Tuning a minibinder against a PRC-barrel protein

The target is a PRC-barrel domain-containing protein from a Clostridia bacterium, with this sequence: MRKGREIKNLPVIDVISGQQLGYVTGFKIAEHEVLEGLYMVSPDQKVHYLSREAISRIGKDAVLVKAGSEQVILDAPSAWSAEGGLNGSAVMTSTGEVLGVLSDILFEETKGHILGYEVSDGYFKDLIWGRKVIPVANVLTWGKDTVIVDERV

The starting design is a helical minibinder of 71 residues: SDDEEELKRYMLAQEIIREMHALLQEFLKSKGKEKEKIARKIYILQELLSEVSEDSKDVIAIFKLIIKINQ

Modelled complex:
Amino acid sequence: MRKGREIKNLPVIDVISGQQLGYVTGFKIAEHEVLEGLYMVSPDQKVHYLSREAISRIGKDAVLVKAGSEQVILDAPSAWSAEGGLNGSAVMTSTGEVLGVLSDILFEETKGHILGYEVSDGYFKDLIWGRKVIPVANVLTWGKDTVIVDERV
Amino acid sequence: SDDEEELKRYMLAQEIIREMHALLQEFLKSKGKEKEKIARKIYILQELLSEVSEDSKDVIAIFKLIIKINQ
Repeated sequence: MRKGREIKNLPVIDVISGQQLGYVTGFKIAEHEVLEGLYMVSPDQKVHYLSREAISRIGKDAVLVKAGSEQVILDAPSAWSAEGGLNGSAVMTSTGEVLGVLSDILFEETKGHILGYEVSDGYFKDLIWGRKVIPVANVLTWGKDTVIVDERV
Repeated sequence: SDDEEELKRYMLAQEIIREMHALLQEFLKSKGKEKEKIARKIYILQELLSEVSEDSKDVIAIFKLIIKINQ
């Protein structure tokens, strides 16, 4: 299981040539359920999209890709997001207690399934309370501006 | 699975931190032997937290400082 920030800034390596293609700069989430792909910045500062099909392995120290297919490395859409569209949504319990804002994902690397979400309540509160982790099963509602979660987080 | 176990450790760490905060509030209100008893409970929870979570070093350090200042 990895956090989204643990893969951010990892080198992207072509598994065939061993060439570094760039660095991970963001991720794409489908339907709050799966890491669909990654965004990579190349040395020319262009942003590219890596689909799951392009990704060979999300390793500890590098992301390995199968370069050489037109489907492997695409131009990122102009509206790409570094945080996978989380947008810092407010997180609230079903009793109306504000927990903070969505700050990261926890996912399994093989299939990209999202297992949980990290919540930040600001720098100083995070230091003394830590950041909260909400299992995906504890999310009750995915609202436009607000995520409602089970009180027992 | 290993992923399920890791997620359970994050949840356990959150529970430990919540209990440490509750005890810290009681520590700050207490005096004498009761204060020392509560401090020992917090130290035990800090050791458990360090075993369960590598992400909790800052929380542990802040608790140690607060207890030291208020003993």

The binder's first helix runs from the target's M1, across V133 and P135, to I128 and W129. Its third helix rests on the target's L127 and I128, and its loop residue D55 forms a salt bridge with the target's K3. Every structure and effect on binding here comes from computation, not experiment. Substitutions always refer to the binder.

Step 1 is E6V+H21R+F63Q. E6 lies against the target's M1, H21 contacts its I128 and W129, and F63 grazes its I128. Computationally, this variant binds less well than the start. No reliable pose emerges, so the cause is unclear.

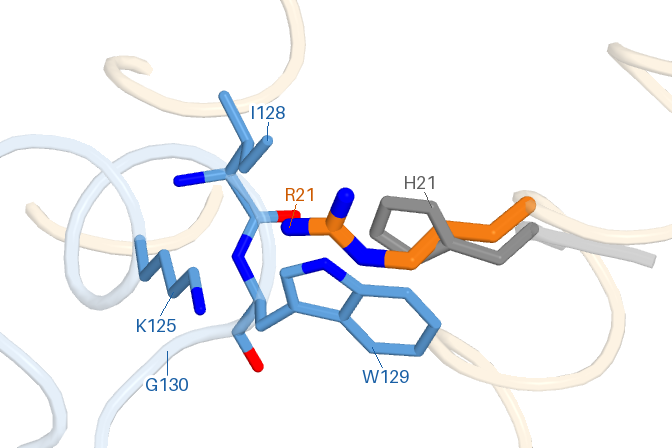
H21R overlaid on the earlier pose near target I128 and W129, with the old side chain gray, the new one orange and target residues blue. Dashes in these pictures mark polar contacts in a single prediction; only those that persist from model to model count as bonds in the text.

Step 2 is Y10F+D55E+I62K. Y10 sits among the target's M1, K3, L106 and V133, D55 pairs with its K3, and I62 touches its L127 and I128. Introducing these lowers predicted affinity and leaves the pose uncertain. Putting charged lysine against two greasy side chains is one possible cost.

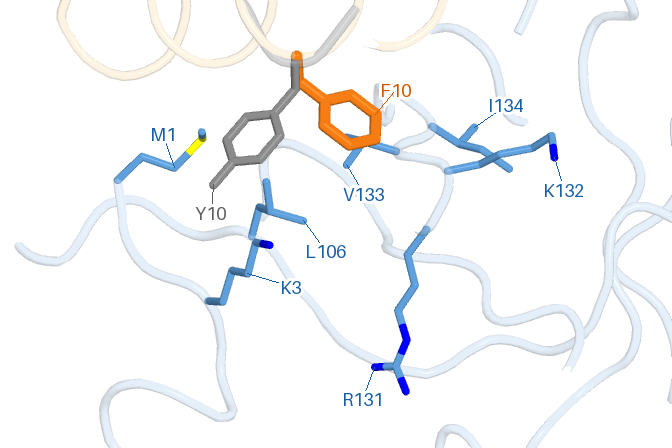
Y10F overlaid on the earlier pose, near target M1, K3, L106 and V133.

Step 3 is D3E+E6Q. Both residues touch the target's M1, and D3 hydrogen-bonds to its backbone. When you put these in, predicted affinity falls. The chemistry changes little, and no dependable pose is available to explain the drop.

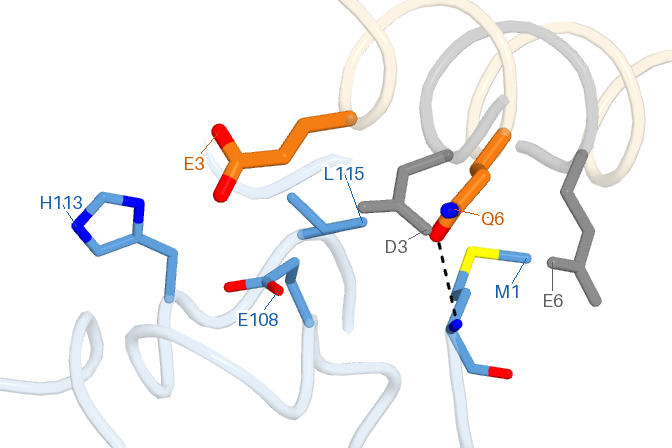
D3E+E6Q beside target M1, E108 and L115.

Step 4 is E6W+Q14L. E6 rests on the target's M1, while Q14 touches its K132 and hydrogen-bonds to its V133 backbone. The modelled binding is weaker, with no settled pose. Leucine's side chain cannot hydrogen-bond, which may contribute.

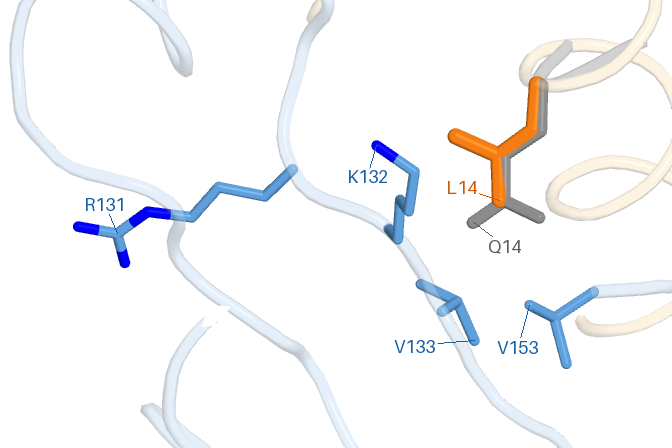
Q14L overlaid on the earlier pose, near target K132 and V133.

Step 5 is A22K, at a first-helix position with no lasting target contact. Introducing it raises predicted affinity greatly, making this the best design so far. The lysine makes no lasting contact either, though M11 now reaches the target's V153. The contacts hardly explain so large a gain.

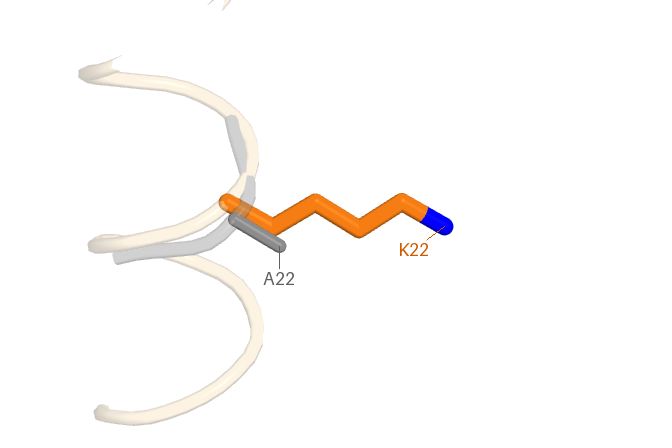
A22K, with no target residue close enough to draw.

Step 6 is H21G+D58E. H21 hydrogen-bonds to the target's I128 backbone and touches its W129, and D58 leans on its L127. With these in, predicted affinity falls below the best design so far. E58 hydrogen-bonds to the target's Y123, but G21 makes only faint contact. L7, M11 and Q14 each lose a partner, perhaps outweighing the gains near the target's M1.

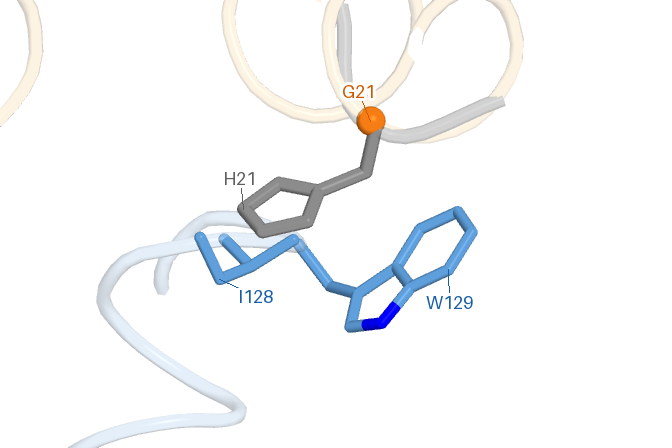
H21G beside target I128 and W129, with the old binder overlaid on the new pose.

Step 7 is L7F+D58E. L7 sits on the target's P135 and D58 on its L127. Computationally, this variant binds far less well, and its pose is unresolved. D58E features in both of these last two losses, but is never tested alone.

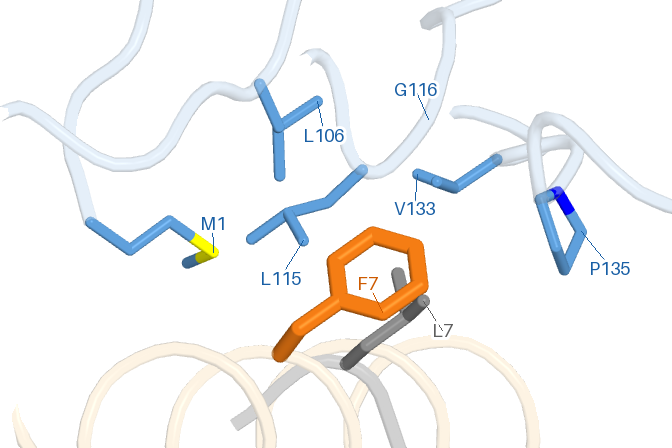
L7F among target M1, L106, L115, V133 and P135.

Step 8 is M11G+I17Q. M11 covers the target's P135 and V153, and I17 meets its W129. Introducing the pair cuts predicted affinity sharply, leaving no trustworthy pose. Removing two hydrophobic side chains probably costs packing, and glycine may loosen the helix.

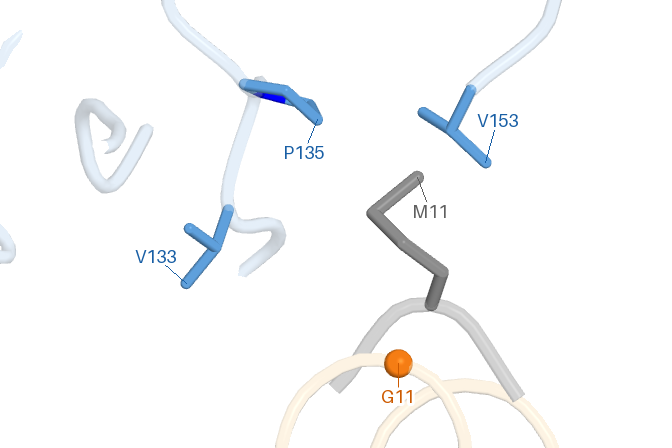
M11G near target V133, P135 and V153.

Step 9 is H21G+V59T. Both H21 and V59 contact the target's I128. When you put these in, predicted affinity rises, and both join A22K in the best design so far. G21 gives up the histidine's hydrogen bond, while T59 touches the target's L127 and bonds to its backbone. Threonine is roughly valine's size with a hydroxyl, which plausibly suits this spot, though neither substitution is isolated.

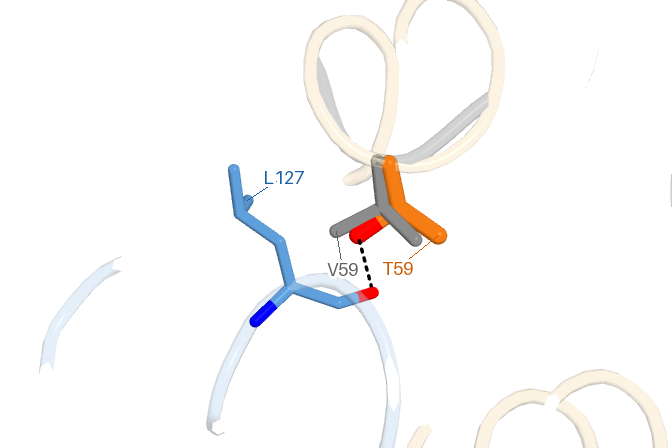
V59T beside target L127, with the old binder overlaid on the new pose.

Step 10 is R18F+G21L. R18 sits near a like charge, the target's K132, and G21 just brushes its I128 and W129. The computed binding is much weaker, with no convincing pose. Any relief from charge repulsion seems outweighed, possibly by crowding at position 21.

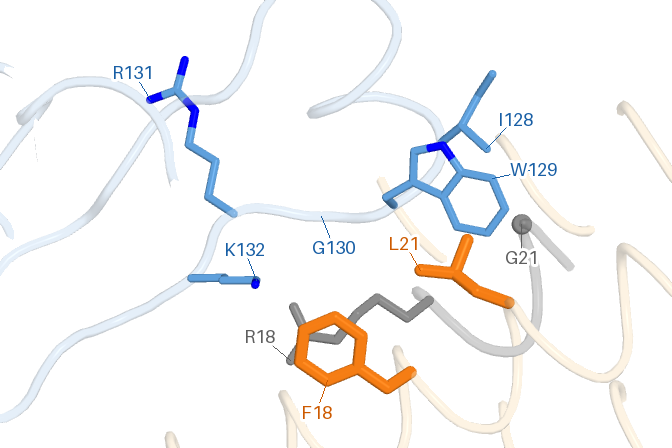
R18F+G21L near target I128, W129 and K132.

Step 11 is D3H+I17K+G21Y. D3 bonds to the target's M1 backbone near its acidic E108 and E109, I17 lies on its I128, W129 and G130, and G21 skims its I128 and W129. Introducing these greatly lowers predicted affinity. Y21 reaches the target's W129, but K17 keeps only G130, and the backbone hydrogen bonds from positions 3 and 59 vanish. Those losses likely matter more than removing a repulsive charge.

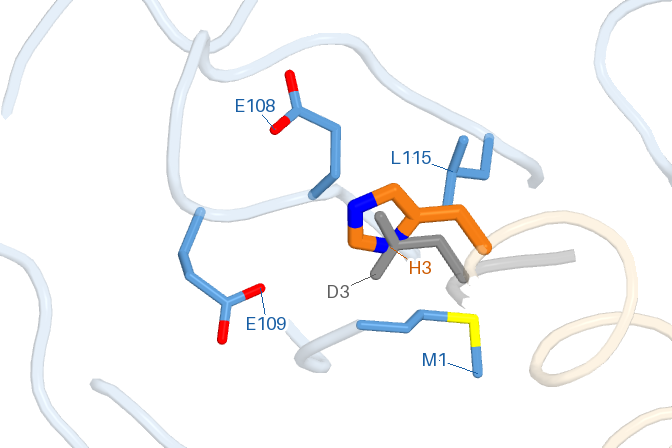
D3H near target M1, E108, E109 and L115.

Step 12 is R40E, in the second helix, where the arginine has no regular target contact. With it in, predicted affinity holds about level, and the substitution is not kept. The glutamate also stays clear of the target, presumably why reversing the charge matters little.

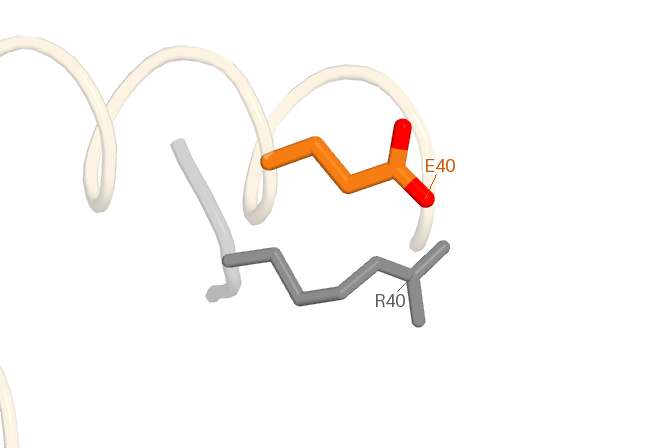
R40E, with no target residue in drawing range.

Step 13 is E6D. E6 now both touches the target's M1 and hydrogen-bonds to its backbone. Computationally, the variant binds far less well, and no firm pose is found. The shorter side chain may miss that bond, with nothing here to compensate.

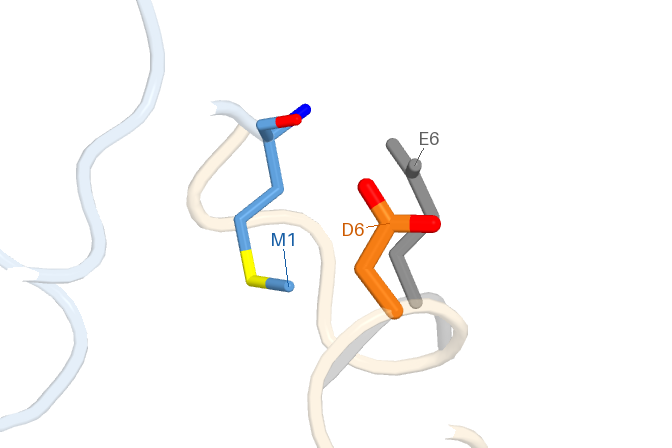
E6D overlaid on the earlier pose, beside target M1.

Step 14 is L7F alone. L7 now touches the target's M1 and L115. Introducing it leaves predicted affinity about unchanged, so the best design so far stands. The ring keeps both contacts and adds the target's L106, G116, V133 and P135. It seems to fit this hydrophobic patch, yet extra contact alone brings no clear gain.

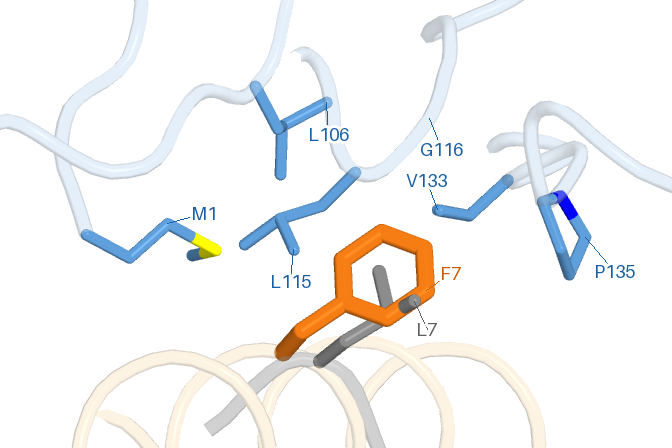
L7F against target M1, L106, L115, G116, V133 and P135.

Step 15 is L24Y+T59I. L24 grazes the target's I128, and T59 bonds to its L127 backbone. When you put these in, predicted affinity falls steeply and the pose becomes uncertain. Isoleucine lacks the hydroxyl for that bond, and tyrosine may be too bulky.

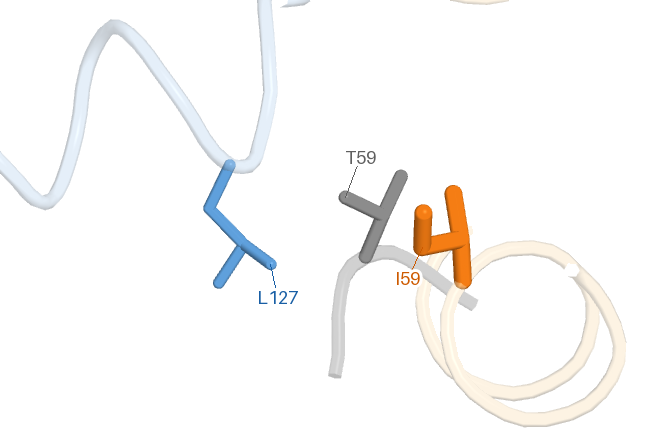
T59I beside target L127.

Step 16 is E6D+L7F+L12Y. E6 bonds to the target's M1, L7 touches its M1 and L115, and L12 has no persistent contact. Computationally, this variant binds better, and all three are carried forward. D6 still touches the target's M1 without the bond, F7 spreads across the hydrophobic patch, and L24 settles onto the target's I128. Y12 makes no steady contact. Neither E6D nor L7F helps alone, so the gain may come from their pairing or indirectly from L12Y.

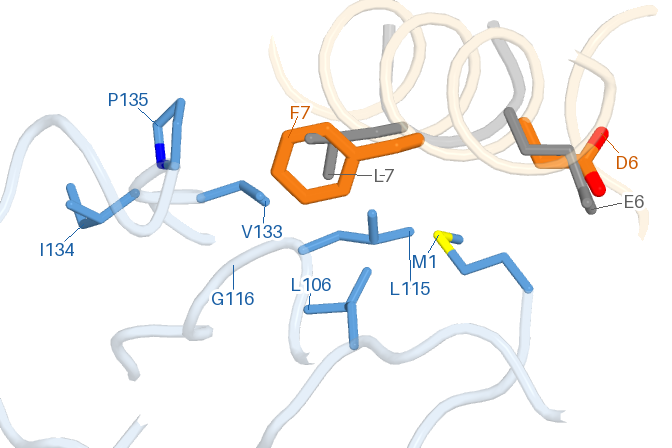
L7F+E6D near target M1, L106, L115, V133 and P135.

Step 17 is E4K+I17R. E4 has no stable target contact, and I17 lies on the target's W129 and G130. Introducing these lowers predicted affinity sharply. K4 only brushes the target's L115, R17 loses its W129, and D58's hydrogen bond to its Y123 disappears. All three polar replacements for I17 appear in large losses, suggesting a need for hydrophobic packing, though each comes with other substitutions.

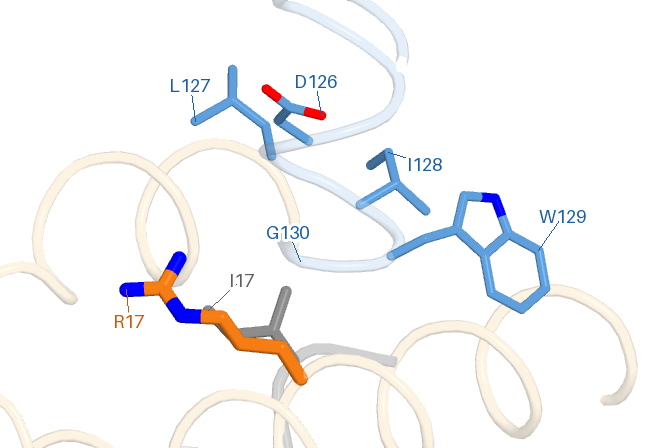
I17R near target I128, W129 and G130.

The overall best design comes from step 16 and carries E6D+L7F+L12Y+H21G+A22K+V59T. It is predicted to bind far better than the start, with a confidently modelled interface: SDDEEDFKRYMYAQEIIREMGKLLQEFLKSKGKEKEKIARKIYILQELLSEVSEDSKDTIAIFKLIIKINQ

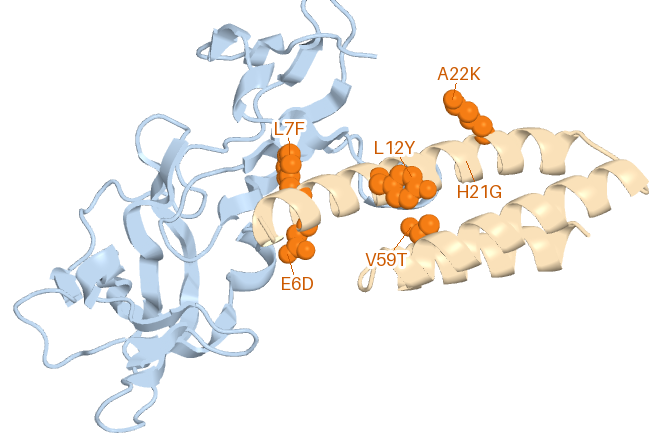
The final complex, with the target pale blue, the binder pale orange and side chains that differ from the start as orange spheres.

The predictions favor a binder that covers two hydrophobic areas. On the target's strands around L106, L115, V133 and P135, that means leucine or phenylalanine at binder position 7, with Y10 and M11 alongside. On the target's L127 to W129 helix, it means nonpolar side chains at binder positions 17, 24, 62 and 63, with glycine at 21 when threonine occupies 59.

Polar contacts complete the favored interface. The binder's D3, Q14 and T59 hydrogen-bond to the target's backbone at M1, R131 and L127. Its Y10 bonds to the target's R5 and E118, D58 bonds to the target's Y123, and D55 pairs with the target's K3. Lysine at binder position 22 is also favored, for reasons the contacts leave open.

The predictions argue against E6D on its own and, less directly, against polar residues at 17, renewed bulk at 21, glutamate at 58 and losing the hydroxyl at 59. Those last warnings come from combined substitutions, so they remain tentative.